Scientist: The target is the HTH-type transcriptional repressor AcnR, from Actinomycetes.
Target sequence: MATTTRGRPRSFDRGSALDAAARLFWERGYEGTSVRDLTERLGVEAPSLYRAFGDKRRLFEEAVAEYDRRYGGFIDLVLAEEGSATAVARRLLLEGPARYTRDGLPRGCLVVSGDAGTTNPEVAQYLSGLRAANVARVAERIRRDVASGALPDEVDPTALARFTLTALNGLAEAAREGVSADDLRAVGDVALRAWPAPATID
Starting binder, the first reference: DEEREQERAEYREFLDFLERLRAAKSQDERRELVREYAERLEGAFFKAIKEALLAMAESDLSDEEVEDLVEAFEPWVRAELAR

Computed backbone of the complex, before any changes:
Amino acid sequence: MATTTRGRPRSFDRGSALDAAARLFWERGYEGTSVRDLTERLGVEAPSLYRAFGDKRRLFEEAVAEYDRRYGGFIDLVLAEEGSATAVARRLLLEGPARYTRDGLPRGCLVVSGDAGTTNPEVAQYLSGLRAANVARVAERIRRDVASGALPDEVDPTALARFTLTALNGLAEAAREGVSADDLRAVGDVALRAWPAPATID
Amino acid sequence: DEEREQERAEYREFLDFLERLRAAKSQDERRELVREYAERLEGAFFKAIKEALLAMAESDLSDEEVEDLVEAFEPWVRAELAR
Repeated sequence: MATTTRGRPRSFDRGSALDAAARLFWERGYEGTSVRDLTERLGVEAPSLYRAFGDKRRLFEEAVAEYDRRYGGFIDLVLAEEGSATAVARRLLLEGPARYTRDGLPRGCLVVSGDAGTTNPEVAQYLSGLRAANVARVAERIRRDVASGALPDEVDPTALARFTLTALNGLAEAAREGVSADDLRAVGDVALRAWPAPATID
Repeated sequence: DEEREQERAEYREFLDFLERLRAAKSQDERRELVREYAERLEGAFFKAIKEALLAMAESDLSDEEVEDLVEAFEPWVRAELAR
């Protein structure tokens, strides 16, 4: 070793840093998490953080992606496993409560709460875009079931998808407020009753 | 030894930049400060910061973002100056 630690960055594991950042942003949101909070939690100095990620916003976007890989992906999983829109809605609304109240993890959903109170339009647009994409994917499944006759012709796929995801996002926020999984499931049951009965022949 | 003194001068300049950025009263002043300072940056450490600063000069910096930047870097810069 030719020199002391002068000018030498602390050792840095990018994957561990992303996971720790994701959990901190999940706990506190973008606005509630300072760069100092990040450096302290990750055990690194600001130069190392900026060198690895560029800035707080870019770190946030990578952390949201890491969150989705490790802890999220629920909507996509349900869409992949279920064939009908009604089965998708049932699983989202009835299983969501458990996913938003997992022991050892922050309550709720980073994608829903991460931009709360932000004045950064790029952060707000990033998360709103992810939320809009979720609505669109559910709407497409509903549209397919309307076209096939599995759901009534009068169903508005975009409106029903938005209602369903609005309810699901509300469950995530109520979890953050401390509502129990059982009480959240009861709300999910109520929300599911808004779904139309399958189309039938008279 | 002249290399070391040059590094210390760069750290002092960075600290001065942070103080001026915190004191800035408008977005135009913040962007000008960031751009002017970033254009003068040399050295391996400051190369990564230069890229981040130039990207930031393309948009507004909120009061919170300015404080985040200052709080993140000021203690580190002062520690480097004290060595």
Structures and effects here are both computed: each effect is read from how a structure prediction model rates the interface, and no experiment has confirmed any of them.

Scientist: Take L54E + S62L first, one mutation in helix 3 of the binder and one in the loop after it. Is this mutant better, worse or the same as the reference for binding AcnR?

Colleague: Better, by prediction, so it becomes the reference. The starting binder has no pose worth trusting, so its old contacts can't be described. In the new model, the binder's L62 rests against N120 and P121 of the target, while E54 makes no lasting contact. Leucine probably suits the nonpolar face of P121 better than serine does, but the two mutations arrive together and the gain can't be assigned to either.

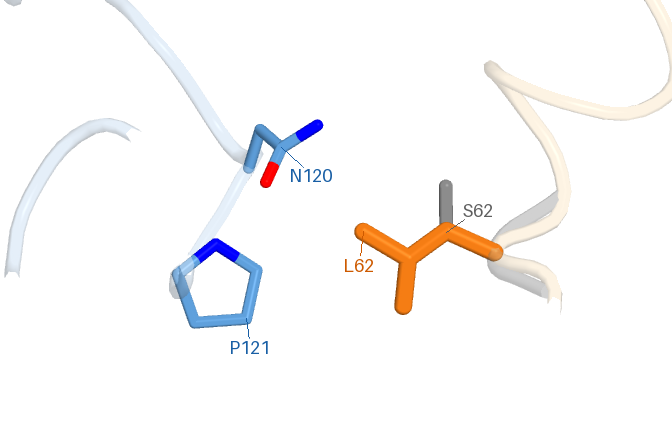
S62L with the target's N120 and P121, the old binder laid onto the new pose; the old side chain is gray, the new one orange and the target blue. Throughout, dashed lines are the polar contacts of just the one model drawn; the text counts only contacts that most of the models share.

Scientist: Next is Q27R + F45K, in helix 2 and the loop that follows it. Would this mutant outcompete the reference for the target?

Colleague: Yes, plausibly it would; the prediction is better, and both mutations are kept. The contacts don't explain why. Residue 27 has no steady contact before or after. F45 sits against the target's P47, whereas K45 only grazes R51, another positive residue. The pose also shifts: A52 gains packing on Y50, while L62 and E65 lose their contacts with N120 and L69 leaves Y50.

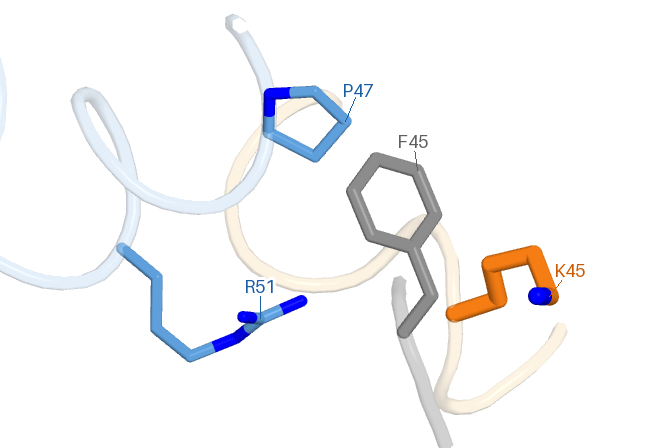
F45K with the target's P47 and R51.

Scientist: Now A72N + P75Y, both in helix 4. Is this mutant a weaker binder than the reference?

Colleague: Yes, a far weaker one by prediction, so the reference stays. In the reference, A72 packs against the target's V35, and P75 has no steady contact. The mutant gives no reliable pose, so its new contacts are unknown. One possible reason is that asparagine puts a polar group where a small nonpolar one meets valine, though P75Y could share the blame.

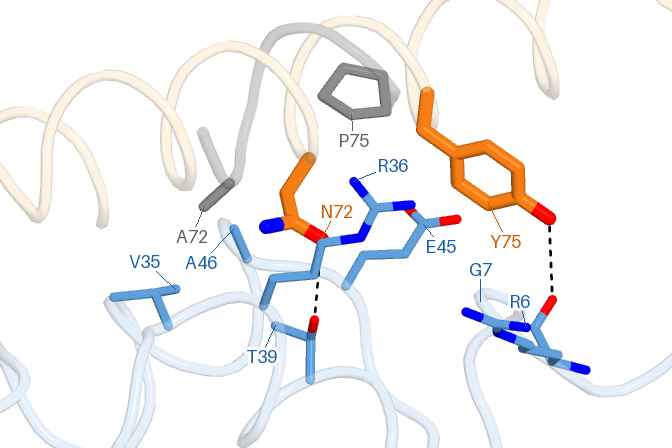
A72N and P75Y, drawn with target residues including V35, R36 and A46.

Scientist: Does L21F + E80Q, in helices 1 and 4, improve the affinity for AcnR?

Colleague: No, predicted affinity drops, and the reference is unchanged. The contacts leave this one unexplained. Residue 21 doesn't steadily touch the target in either form. E80 lies near the target's E45, negative beside negative, and Q80 removes that clash but makes no lasting contact of its own. The shifted pose even gains a salt bridge from the binder's E51 to the target's R51, yet the mutant still ranks lower.

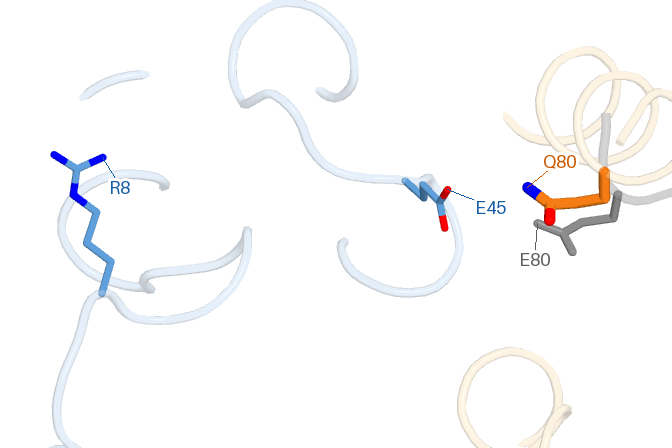
E80Q with the target's R8 and E45.

Scientist: Say what E64K + V77A does to the interaction. Both are in helix 4.

Colleague: It tightens the interaction, according to the prediction, and the mutant becomes the reference. E64 sits near the target's E31, where like charges repel; K64 forms a salt bridge with E31 instead. That reversal is the likeliest reason, since residue 77 has no steady contact before or after. Still, the pose moves too: E51 now pairs with the target's R51, and A55 replaces A52 in packing on Y50.

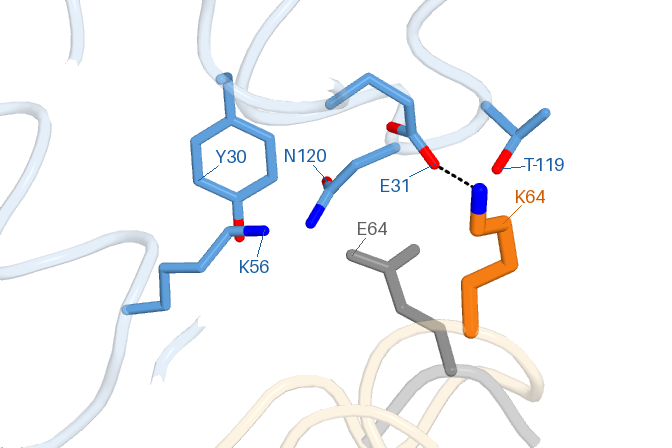
E64K, drawn with target residues including Y30, E31 and N120.

Scientist: On that new reference, is A55V + E71K better, worse or the same? That is one mutation in helix 3 and one in helix 4.

Colleague: Far worse, by prediction, and it is dropped. A55 packs on the target's Y50 and G54, and E71 lightly touches R36. No trustworthy pose remains to show what replaces those contacts. E71K would bring a positive charge towards the positive R36, which may hurt, but the change at A55 is just as much a suspect.

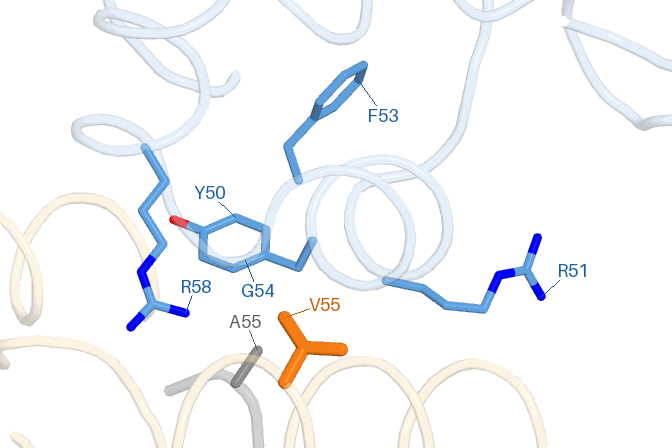
A55V, drawn with target residues including Y50, R51 and G54.

Scientist: Would L62S + W76D outcompete the reference? The first is in the loop before helix 4, the second in helix 4 itself.

Colleague: Plausibly it would lose, and by a wide margin, so the reference stands. L62 packs on the target's N120. W76 packs on E45 and P47 and also hydrogen-bonds to E45. The mutant's own pose can't be trusted. Aspartate gives up the broad aromatic surface and adds a negative charge near E45, a likely problem, though the loss of L62 is mixed in with it.

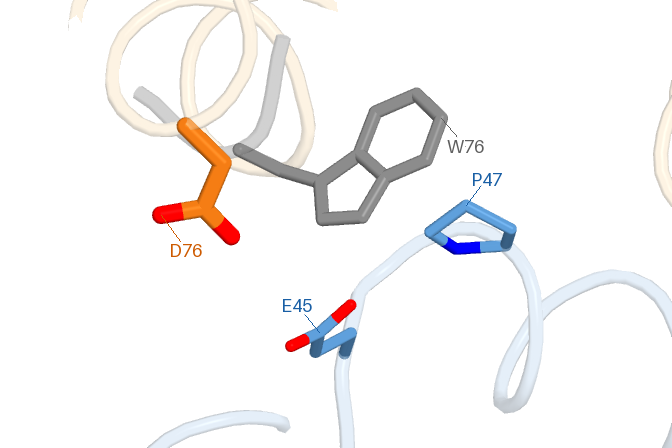
W76D with the target's E45 and P47, the mutant laid onto the reference pose.

Scientist: What about L69R + F73W, both in helix 4: does the pair make a weaker binder?

Colleague: Yes, far weaker by prediction; neither mutation is kept. L69 packs on the target's Y50, and F73 fits against A46, P47 and Y50. With no dependable pose for the mutant, the cause is a guess. Arginine would place a charge where a nonpolar side chain meets Y50. Tryptophan stays aromatic but is larger than phenylalanine, and the result doesn't say which change matters more.

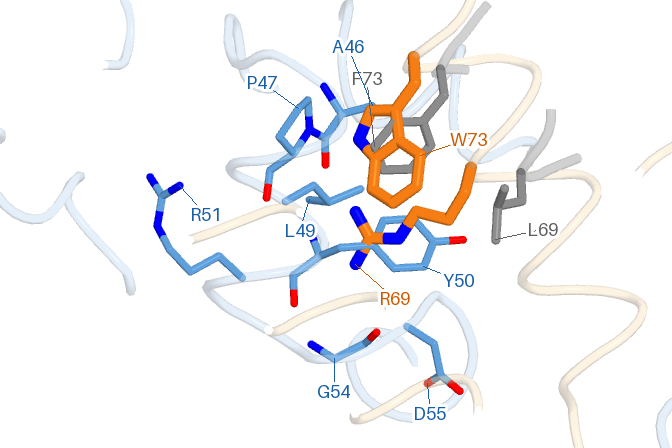
F73W and L69R, drawn with target residues including A46, P47 and Y50, the mutant laid onto the reference pose.

Scientist: Then a triple, M56L + D60S + L62A, running from the end of helix 3 into the loop. Does it improve affinity?

Colleague: No, predicted affinity falls a long way, and the reference holds. Here the lost contacts can be seen. D60 has a salt bridge with the target's R57 and a hydrogen bond to N120; S60 only brushes D55 and E122. L62 packs on N120, and A62 doesn't reach it steadily. L56 still packs on Y50, as M56 does. Losing the negative charge opposite R57 probably costs something, but three mutations can't be separated.

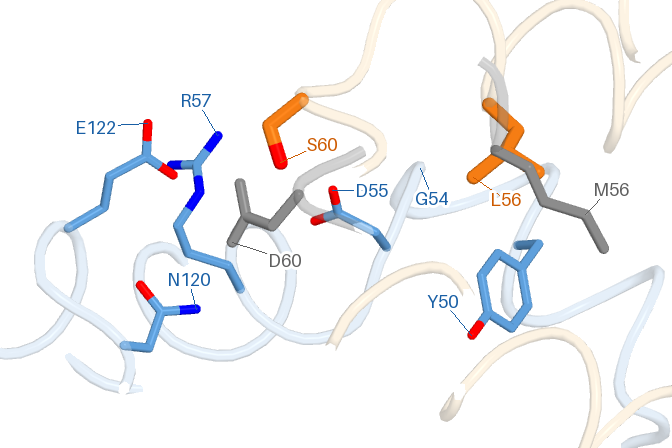
D60S and M56L, drawn with target residues including Y50, R57 and N120.

Scientist: Say what S59P + A72S does, with one mutation in the loop and one in helix 4.

Colleague: It loosens the interaction badly, by prediction, so the reference is unchanged. S59 packs on the target's D55, and A72 on V35. The mutant has no reliable pose. Serine is nearly as small as alanine, so bulk alone is a poor explanation at 72; its polarity beside V35 may matter, as it may for A72N. S59P could equally be responsible.

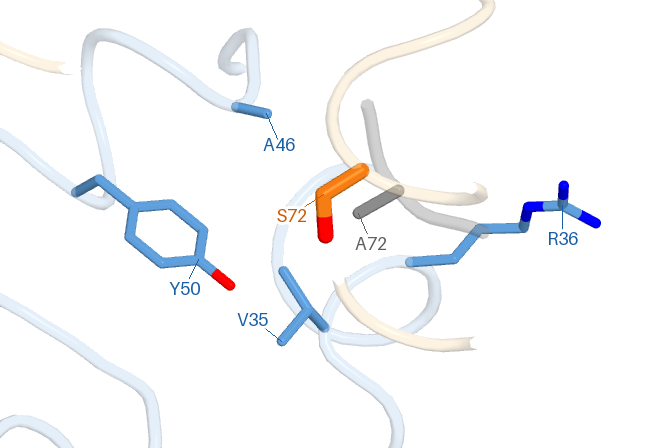
A72S, drawn with target residues including V35, A46 and Y50.

Scientist: Is D68A + W76E, both in helix 4, better, worse or the same?

Colleague: Far worse, by prediction, and it goes no further. D68 does several jobs: it forms a salt bridge with the target's K56, its side chain hydrogen-bonds to the backbone of V35, and it packs on S34 and V35. Alanine can't supply the charge or the hydrogen bond. W76E, like W76D, swaps an aromatic for a negative residue near E45. Either loss could plausibly hurt, and the mutant's pose is too uncertain to divide the blame.

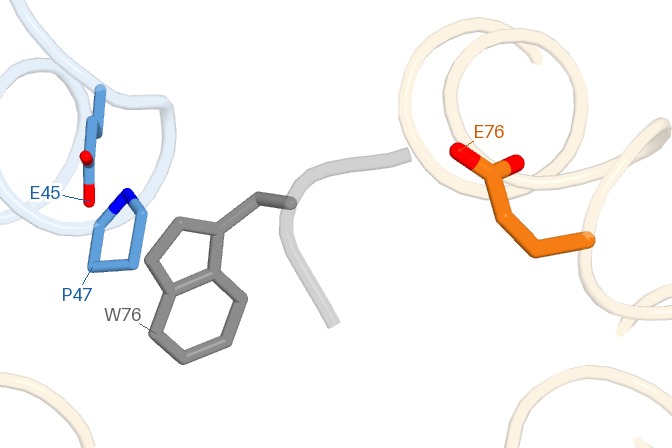
W76E with the target's E45 and P47, the mutant laid onto the reference pose.

Scientist: Would A48S + L62I, in helix 3 and the loop, outcompete the reference?

Colleague: No, plausibly it would lose heavily, so the reference stays. The contacts give little reason for so large a drop. A48 makes only slight contact with the target's P47 and R51. L62 packs on N120, and isoleucine is just as nonpolar, though differently branched. The mutant has no trustworthy pose, so the cause stays open.

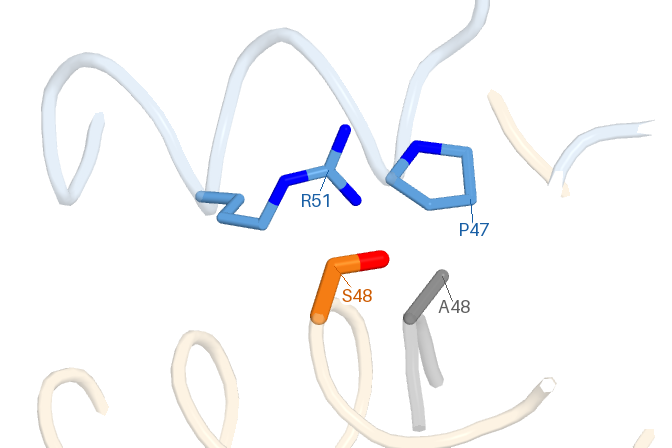
A48S with the target's P47 and R51, the mutant laid onto the reference pose.

Scientist: Does A55S + A72K, in helices 3 and 4, weaken the binder?

Colleague: Yes, severely, by prediction; both alanines remain in the reference. A55 packs on the target's Y50 and G54, and A72 on V35. Lysine would bring a long, charged chain to the nonpolar V35, a likely misfit. A55S adds polarity at the other site, and with no reliable pose the two effects can't be told apart.

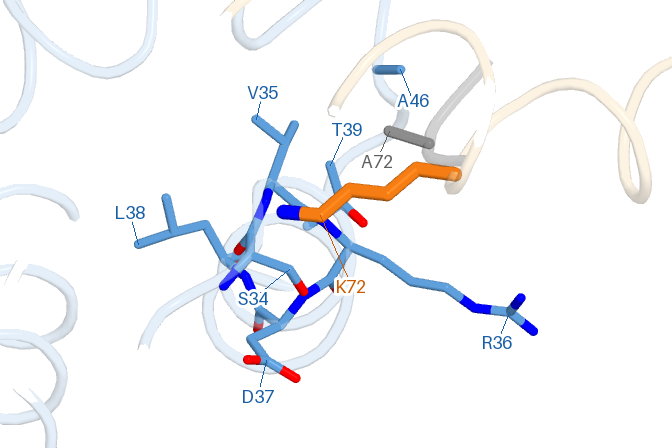
A72K, drawn with target residues including V35, R36 and A46, the mutant laid onto the reference pose.

Scientist: Does L41F + E80R, in helices 2 and 4, improve affinity?

Colleague: Yes, predicted affinity improves, and this mutant is the new reference. E80 sits close to the target's E45, like charge near like; R80 forms a salt bridge with it. That is the probable source of the gain, because residue 41 has no steady target contact in either form, though an indirect effect of L41F isn't excluded.

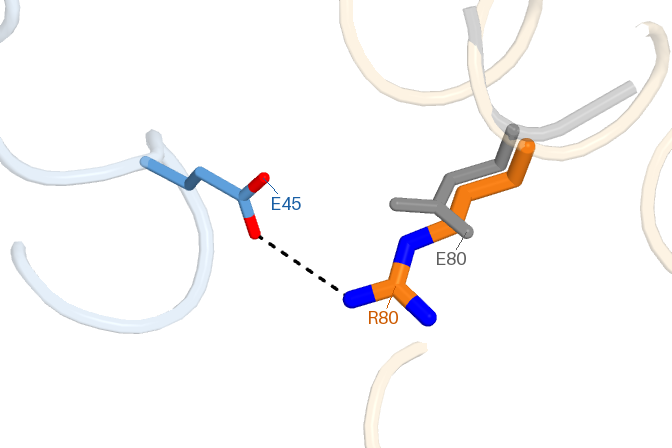
E80R with the target's E45.

Scientist: Say what E7Y + F46N + L69M does. The mutations fall in helix 1, the loop after helix 2, and helix 4.

Colleague: It tightens the interaction, by prediction, and all three are carried forward. The contacts don't show why. Residues 7 and 46 don't steadily touch the target before or after, and M69 packs on Y50 just as L69 does. Methionine is at least an uncharged, nonpolar replacement there, unlike the arginine of L69R.

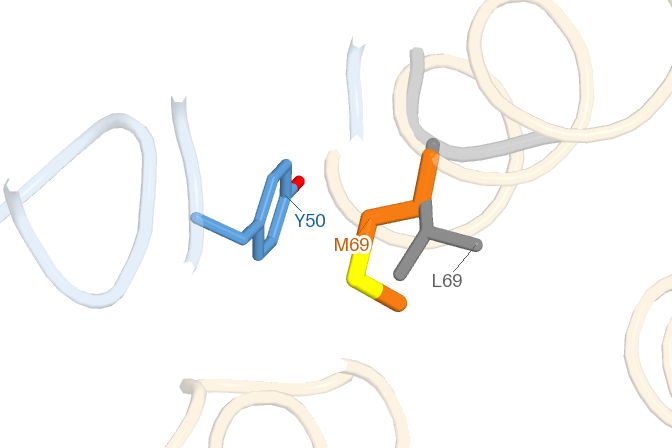
L69M with the target's Y50.

Scientist: So which design is the overall best?

Colleague: This last mutant. It is predicted to be far better than the starting binder, and its modelled interface is confident.
Final binder: DEEREQYRAEYREFLDFLERLRAAKSRDERRELVREYAERFEGAKNKAIKEALEAMAESDLLDKEVEDMVEAFEPWARARLAR

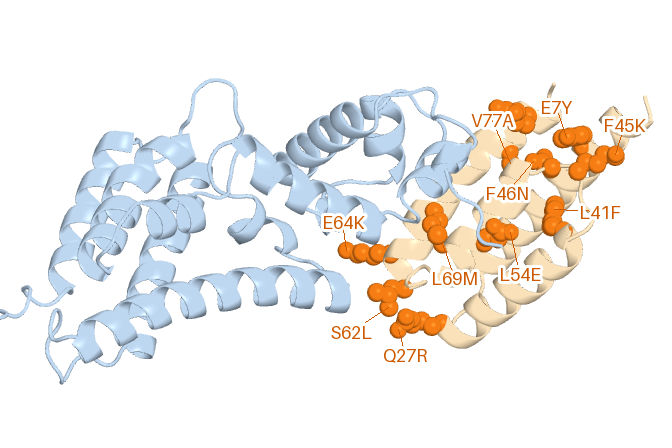
The whole final complex, with the target pale blue, the binder pale orange, and the side chains that differ from the start shown as orange spheres.

Scientist: What does AcnR want from a binder, then?

Colleague: The predictions favor a nonpolar and aromatic core on helix 4, ringed by matched charges. F73 covers the target's A46, P47 and Y50, and W76 covers E45 and P47. Position 69 needs a nonpolar chain against Y50; leucine and methionine both serve. Small alanines suit 55, beside Y50 and G54, and 72, beside V35. Every replacement tried at those two positions ranks far worse, though always with a partner mutation.

Around that core, charge should oppose charge: K64 to the target's E31, R80 to E45, D68 to K56, D60 to R57 and E51 to R51. In the loop, L62 packs on N120, and the mutants with serine, alanine or isoleucine there all fall, again in company.

What to avoid is negative charge at 76, near E45, polar or charged groups at 72, and, more tentatively, arginine at 69. Removing a repulsion may not be enough: E80Q comes with a loss, E80R with a gain, each beside another mutation. And some gains, such as those that arrive with F45K and F46N, have no explanation in the contacts, so they make poor rules.